# Tuning a nanobody against molybdenum cofactor biosynthesis protein B

The surface that the nanobody covered on molybdenum cofactor biosynthesis protein B, from Companilactobacillus, was mostly helical, with short stretches of strand and loop alongside. It combined an acidic patch, a stretch of mixed charge and a cluster of hydrophobic side chains. All structures and effects on binding described here were computed, and none was measured.

Target sequence: MIDFGIITVSDTRTEVTDKSGQYIQTAMTEAGNNFVKKYIVKDDAQQITDAYNQLLTTSCKLILVNGGTGIARRDVTIDTLEPKFIKVIPGFGEYFRRISVDDIGLKALVSGAAAGITDSDQICYLLPGSTNACKTALEQIILPDLEHLIKEITK

Starting nanobody: QVQLQESGGGSVQAGGSLTLSCAASGYSFIIYWMGWFRQAPGKENEGVAAIYVDTDTTTYADSVKGRFTISRDNAKDTVYLRMNSLKPEDTAIYYCASLILTEGRRSPRVYWGQGTQVTVSS

Structure prediction before any mutation:
């Protein structure tokens, strides 16, 4: 059981329409984890940074960010947050993209995804905004390995 | 800085063939995959074909399987798309795309070429 937070990055989603954030919260809670806080912010580097910094001060061990990882110029999530990690988890994005090709074909290859460790020793995942992408990441990568990763970062 | 440069576009009659090429150039970079995307007038960008550099595994869109072949030159950072049995619906701007790790970054990013026009007339 761990505490987790969510950041949804979108110019258009609201609390009611944020299906990906709702999915993440439900899937994590049903796996026995404790939801702390969710922010919905625009595709704006300062808003993304502010939400990230708020979660750095919480009891979260896991931060799940979705959205703003595509190829458009205003997709700034990875460029904004990755430089802030004290350590990058360098295989996550490549593994995510490869398993996603089996599901959605070649458009998966241009999906951004990354992961790293924050200044507060939390694991932060940066995921695409679609619910299907979040499902793939949580069910096939994040949840299966969660207990091991938490053990590694608390040593 | 890394740049992708496409070449080989042009006009051809239906049933004809074209080969596109894309060369990556720049300083100190690692390529993870190279591929082709296309955008027809009024349509969304769609993936056409890609090849993973580490395994040479290829993937194709259903609409081009059996007609298009992606390959790369092992000694060069160049990818090719051989397009056979071309149809008018293949008319589009074709973009080279690649996932590349450049010096100074901690994870790779997708880079795009400027595009090359392919026109298939009936």

Residues are numbered sequentially along each chain, without an antibody numbering scheme.

At the start, the nanobody's CDR1 and CDR2 loops lay against the target's Glu94, Arg98, Leu106 and Leu109. CDR3 reached the target's acidic Asp79 and Glu82, while framework residues Phe37 and Trp112 covered the target's Val110. Each step below modified the best design so far and was compared with it.

## Step 1: Val110Ile

The binder's Val110, in CDR3, rested against the target's own Val110. Replacing it with isoleucine left predicted affinity essentially unchanged, and valine was retained. Isoleucine touched the same partner, while the binder's Trp112 lost contact with the target's Ile71. The extra carbon apparently found nothing useful to fill.

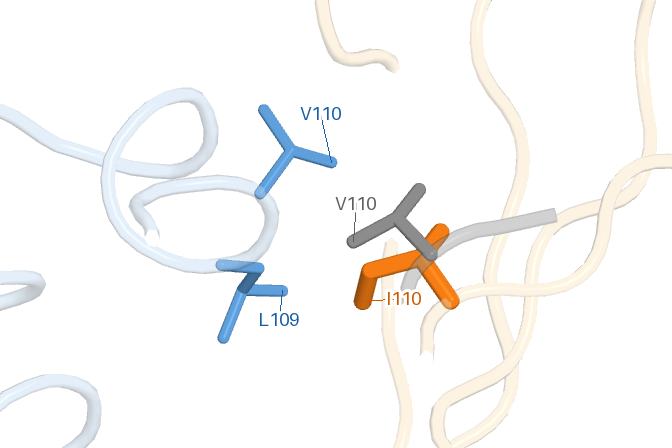
Val110Ile near the target's Leu109 and Val110, with the old side chain in gray, the new one in orange and target residues in blue. The close-ups each come from a single predicted structure, whose polar contacts are dashed; only those that persist from model to model count as bonds in the text.

## Step 2: Tyr52Leu

Tyr52 in CDR2 lay against the target's Arg98 and Leu109. With leucine in its place, predicted affinity was lower, so tyrosine stayed. Leucine only grazed Arg98, and new framework contacts with the target's Lys107 did not compensate. A flat ring probably spanned the two partners better than a shorter, branched chain.

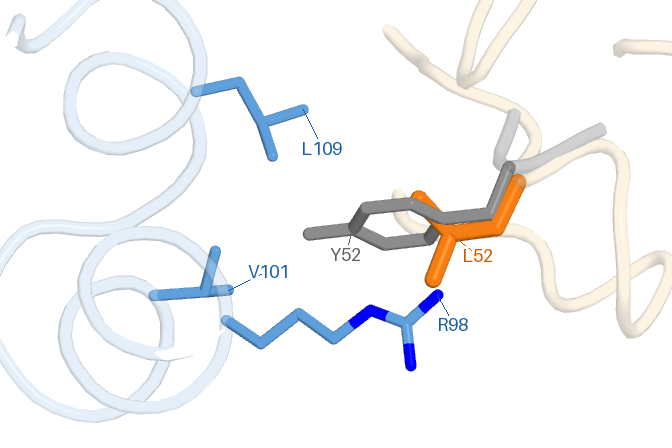
Tyr52Leu beside the target's Arg98, Val101 and Leu109.

## Step 3: Tyr52Lys

The same tyrosine, spanning the target's Arg98 and Leu109, next became lysine. Predicted affinity decreased sharply, and the replacement was discarded. The complex could not be modelled reliably, so any explanation is tentative, but lysine both removed the ring and could have brought positive charge close to Arg98.

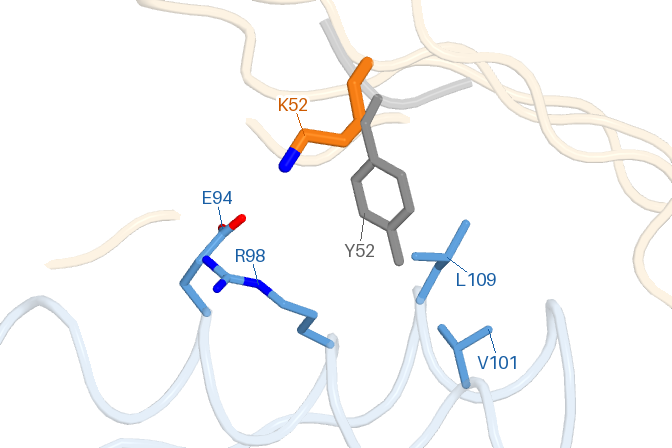
Tyr52Lys with the target's Glu94, Arg98, Val101 and Leu109.

## Step 4: Tyr32Glu

In CDR1, Tyr32 leaned on the target's Glu94 and was replaced by glutamate. Predicted affinity increased, making this the best design so far. Glu32 formed a salt bridge with the target's Arg97, and neighbouring Trp33 gained a hydrogen bond to the backbone of the target's Leu109. These gains seem to have outweighed the cost of remaining against the negatively charged Glu94.

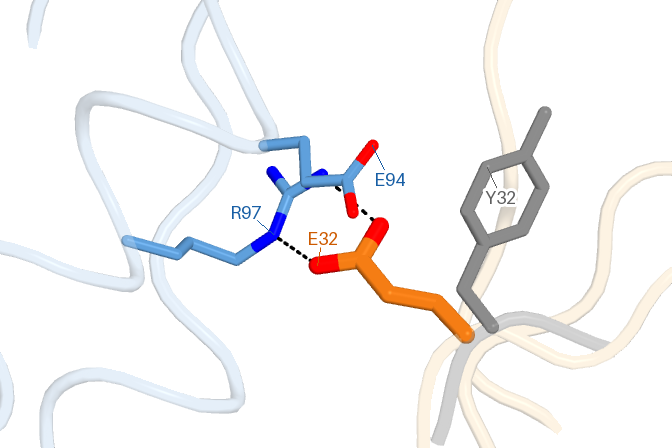
Tyr32Glu next to the target's Glu94 and Arg97.

## Step 5: Tyr52Phe

This replacement removed only the hydroxyl from the binder ring that touched the target's Arg98 and Leu109. Predicted affinity held about level, and tyrosine remained for the next step. Phenylalanine kept both contacts and also reached the target's Val101, suggesting that the ring mattered and the hydroxyl was dispensable.

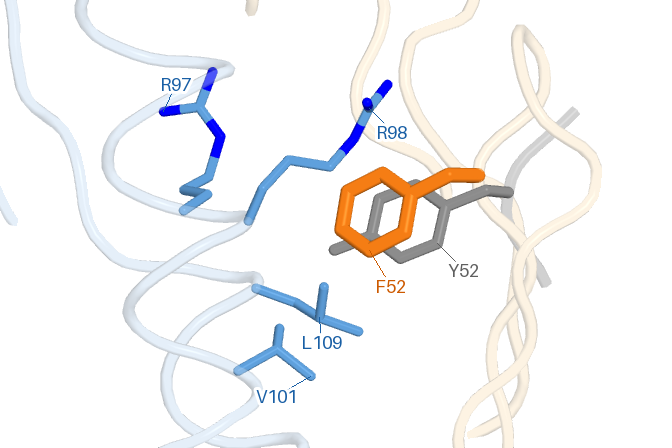
Tyr52Phe among the target's Arg97, Arg98, Val101 and Leu109.

## Step 6: Thr59Asp and Ser107Arg

Thr59 in CDR2, which touched the target's Leu106, became aspartate. Ser107 in CDR3, hydrogen-bonded to the target's Glu82, became arginine. Together they gave much lower predicted affinity, and neither was kept.

Arg107 made a salt bridge with Glu82, but Asp59 hardly met the target's Val101 and Leu106, and both gains at Glu32 and Trp33 from step 4 disappeared. A charge facing hydrophobic residues or the bulk of arginine could have been responsible.

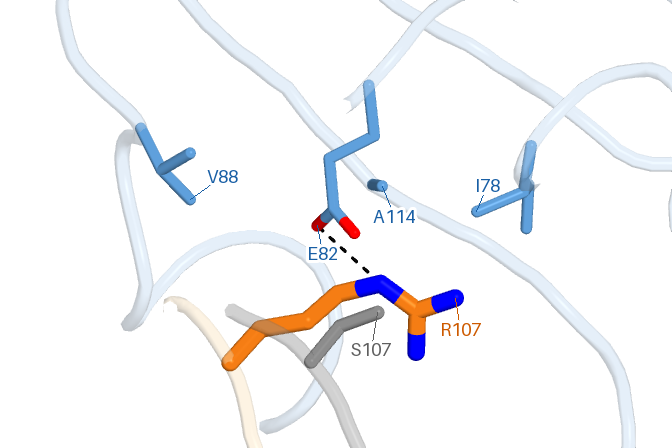
Ser107Arg with the target's Ile78, Glu82, Val88 and Ala114.

## Step 7: Tyr52Phe and Ser107Thr

The binder's Tyr52, against the target's Arg98 and Leu109, again became phenylalanine, while Ser107, bonded to the target's Glu82, became threonine. Predicted affinity was higher, and both replacements were carried forward.

Phe52 again added Val101 to its partners. Thr107 lay against Glu82 without serine's hydrogen bond, and the binder's Arg106 gained a salt bridge to that glutamate. Since Tyr52Phe alone had been neutral, threonine probably made the difference, perhaps because its methyl group helped seat the loop.

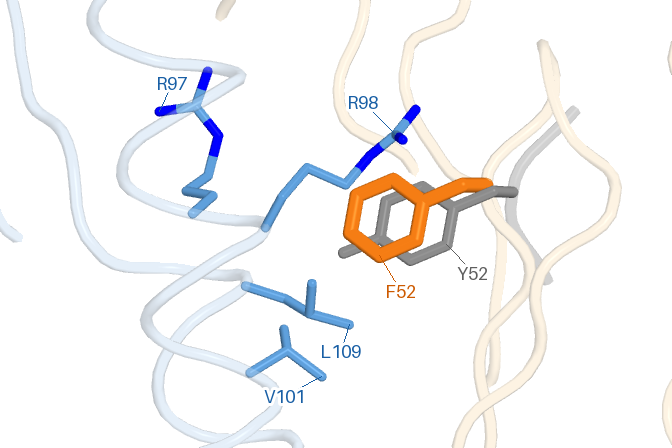
Tyr52Phe beside the target's Arg97, Arg98, Val101 and Leu109.

## Step 8: Thr107Glu

The binder's Thr107, resting on the target's Glu82, was exchanged for glutamate. This decreased predicted affinity, so threonine was retained. Glu107 touched both Glu82 and the target's Ala114, and lost contacts therefore did not explain the result. A longer, negative side chain may have been uncomfortable at an acidic patch.

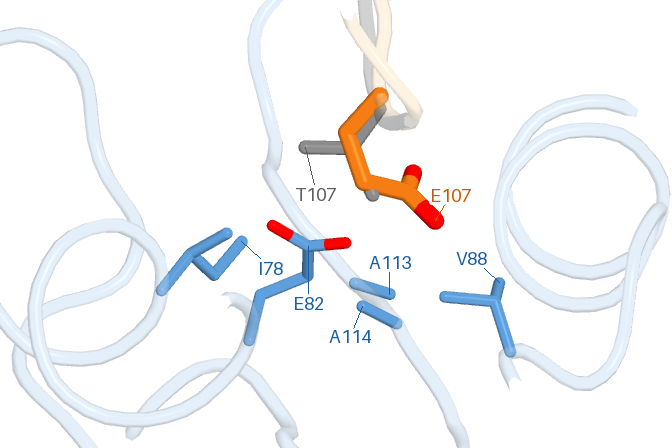
Thr107Glu near the target's Ile78, Glu82 and Ala114.

## Step 9: Glu32Asn and Arg106Tyr

The binder's Glu32, paired with the target's Arg97, became asparagine. Its Arg106 became tyrosine; this arginine had formed a salt bridge with the target's Glu82, bonded to the backbone of Glu82 and Phe85, and touched Val88. Predicted affinity was far lower, and the pair was dropped. No dependable binding arrangement emerged. Removing charged anchors from two loops was a plausible cause, though their shares could not be separated.

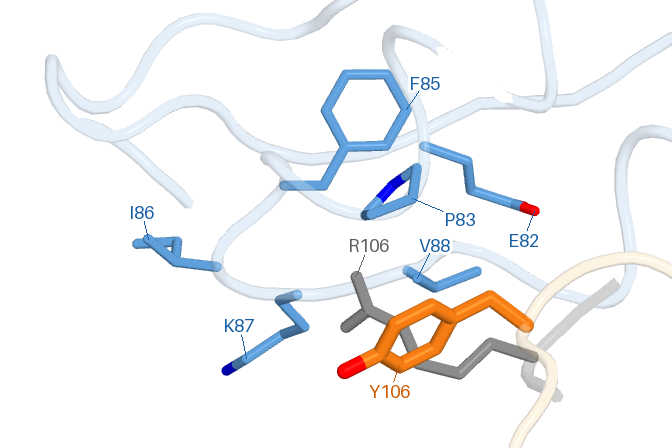
Arg106Tyr with the target's Glu82, Phe85 and Val88.

## Step 10: Phe52Ile

Isoleucine replaced the binder's Phe52, which covered the target's Arg98, Val101 and Leu109. A large decrease in predicted affinity followed, and phenylalanine stayed. Ile52 made no lasting contact with the target, and the two Val110 residues also parted. Hydrophobicity alone seemed insufficient without the reach and flat face of a ring.

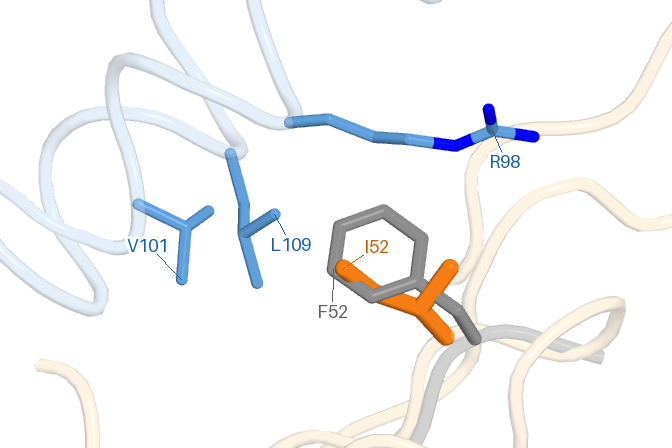
Phe52Ile facing the target's Arg98, Val101 and Leu109.

## Step 11: Thr55Asp

Thr55 in CDR2 only brushed the target's Arg98. With aspartate there, predicted affinity increased, and this became the best design so far. Asp55 formed a salt bridge with Arg98, which already paired with the binder's Asp54. An arginine can engage more than one carboxylate, and the added attraction probably made a marginal position useful.

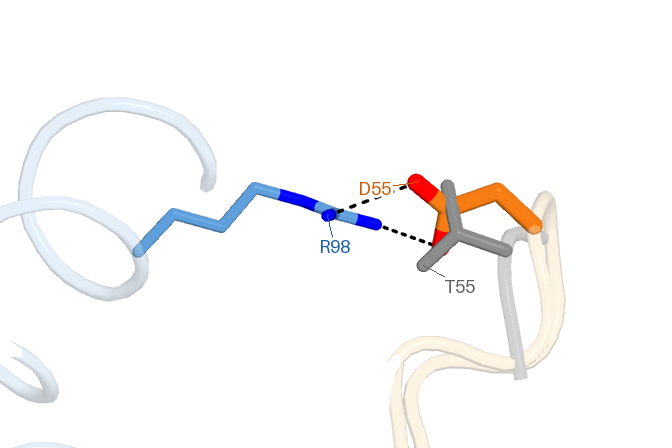
Thr55Asp beside the target's Arg98.

## Step 12: Glu32Tyr and Thr107Ser

Two binder positions returned to their starting residues: Glu32, paired with the target's Arg97, and Thr107, now touching the target's Ile78 and Glu82. The result was a much lower predicted affinity, and neither reversal was kept.

Tyr32 touched only Glu94, and Trp33 lost its backbone hydrogen bond. Ser107 regained its bond to Glu82, but the salt bridge from Arg106 vanished. This agreed with steps 4 and 7, without showing which reversal cost more.

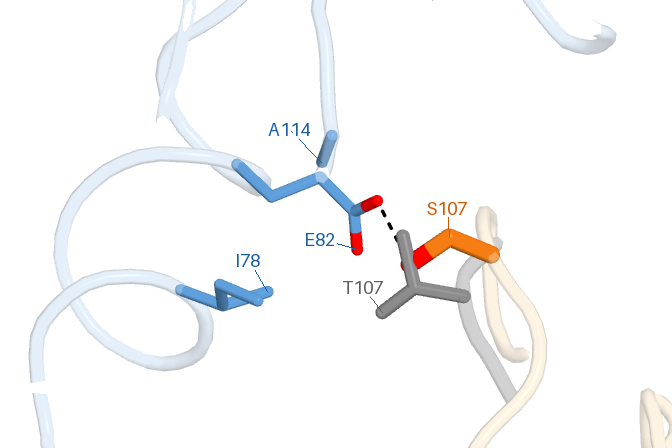
Thr107Ser near the target's Ile78, Glu82 and Ala114.

## Step 13: Phe52Leu

The binder's Phe52, at this stage against the target's Arg98 and Leu109, was changed to leucine. Predicted affinity decreased, and the ring was retained. Leucine scarcely reached either partner. As in step 2, the likely problem was shape, and the added Asp55 nearby did not make the ring expendable.

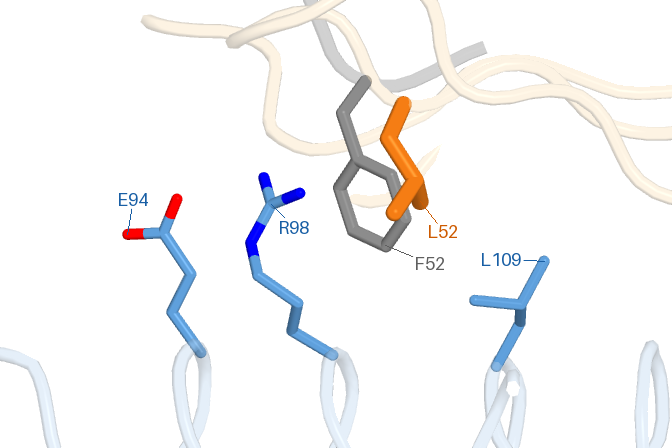
Phe52Leu with the target's Glu94, Arg98 and Leu109.

## Step 14: Ser28Thr and Leu99Arg

Ser28 in CDR1, which had no consistent target contact, became threonine. Leu99 in CDR3, which lay against the target's Arg97, became arginine. The pair had higher predicted affinity and became the best design so far.

Thr28 remained out of steady contact. Arg99 stayed against Arg97 despite their like charges, and donated hydrogen bonds to the backbone of the target's Leu109, Val110 and Ser111. Exposed carbonyls at a helix end suit arginine well, making this the likelier source of the gain, although neither replacement was tested alone. Elsewhere, the binder's Thr107 and Arg109 gained polar contacts with the target's Glu82, while Arg106 lost its salt bridge.

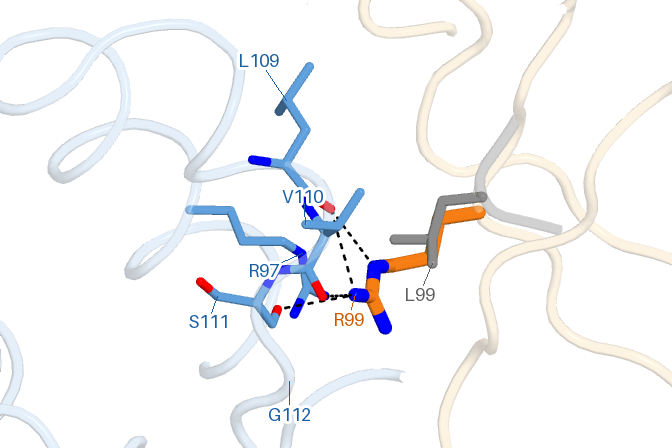
Leu99Arg with the target's Arg97, Leu109, Val110 and Ser111.

## Step 15: Arg99Glu

The binder's Arg99, beside the target's Arg97 and bonded to three backbone groups, was replaced by glutamate. Predicted affinity was far lower, so arginine stayed. The nanobody adopted a different pose, with Glu99 contacting the target's Thr12 and Arg13. A carboxylate cannot donate hydrogen bonds to carbonyls, which probably mattered more than any attraction to Arg97.

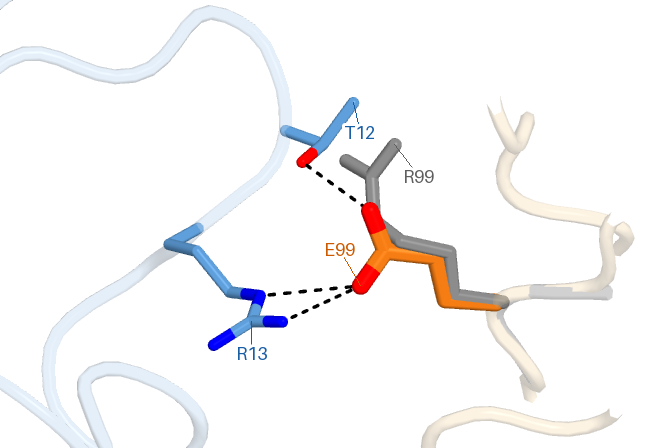
Arg99Glu near the target's Thr12 and Arg13, with the old binder laid onto the new pose.

## Step 16: Trp33Met

Trp33 in CDR1 pressed against the target's Leu109 and bonded to its backbone. Methionine in its place made no appreciable difference to predicted affinity, and tryptophan was kept. Met33 preserved the packing but lost the hydrogen bond. The binder's Phe37 and Val110 gained contact with Leu109 as Phe52 lost it, so neighbours may have compensated.

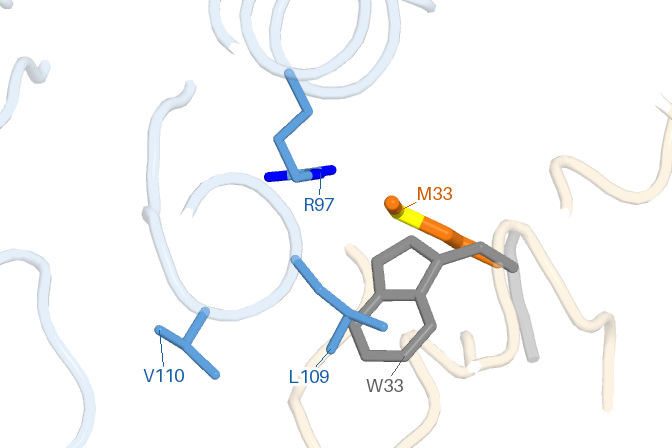
Trp33Met beside the target's Arg97, Leu109 and Val110.

## Step 17: Glu32Arg and Thr59Pro

The binder's Glu32, paired with the target's Arg97, became arginine, and Thr59, touching the target's Val101 and Leu106, became proline. Predicted affinity decreased steeply, and both were rejected.

Pro59 kept those contacts, but Arg32 lost the salt bridge and only skimmed the target's Glu94. The binder's Arg99 paired with Glu94 and gave up two backbone bonds, while Trp33 lost its own. Charge reversal was a plausible cause, though proline might also have strained the binder's backbone.

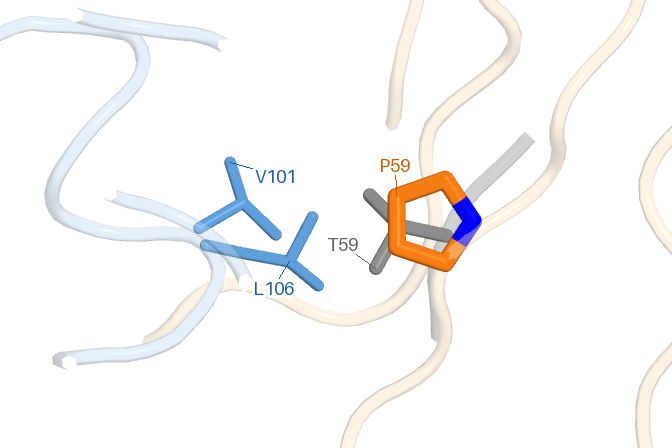
Thr59Pro against the target's Val101 and Leu106.

## What this target wants from a binder

The best design overall came from step 14 and carried Ser28Thr, Tyr32Glu, Tyr52Phe, Thr55Asp, Leu99Arg and Ser107Thr. Its predicted affinity was much higher than that of the starting nanobody, and its interface was modelled with confidence.

Final nanobody: QVQLQESGGGSVQAGGSLTLSCAASGYTFIIEWMGWFRQAPGKENEGVAAIFVDDDTTTYADSVKGRFTISRDNAKDTVYLRMNSLKPEDTAIYYCASRILTEGRRTPRVYWGQGTQVTVSS

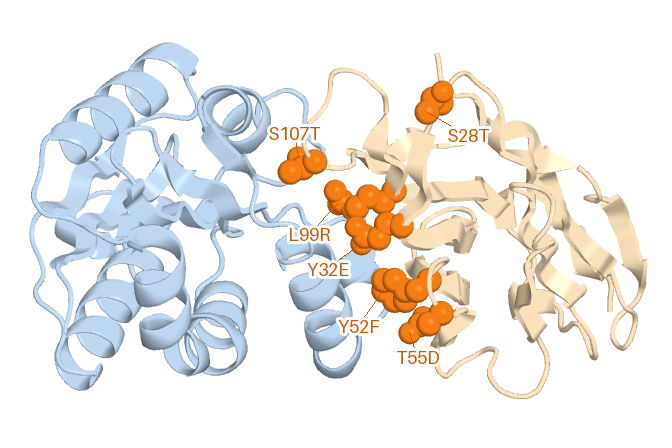
The whole final complex, with the target in pale blue, the binder in pale orange and side chains that differ from the start as orange spheres.

The predictions favored acidic binder residues facing the target's two arginines: Glu32 for Arg97, and Asp54 and Asp55 for Arg98. They favored an aromatic ring at binder position 52, across the target's Arg98 and Leu109. Arginine suited position 99, apparently by bonding to the target's backbone from Leu109 to Ser111.

At the target's Asp79 and Glu82, the favored arrangement kept the binder's Arg105, Arg106 and Arg109, with a small, uncharged threonine at 107. The target's hydrophobic cluster was covered by the binder's Trp33, Phe37, Thr59 and Trp112. Methionine was tolerated at binder position 33, as was isoleucine at 110.

The predictions argued against leucine, isoleucine or lysine at binder position 52, and against glutamate at 99 or 107. Removing the acid at 32, replacing Thr59 or Arg106, and placing arginine at 107 also fared poorly, but only in paired replacements, so those warnings are less certain.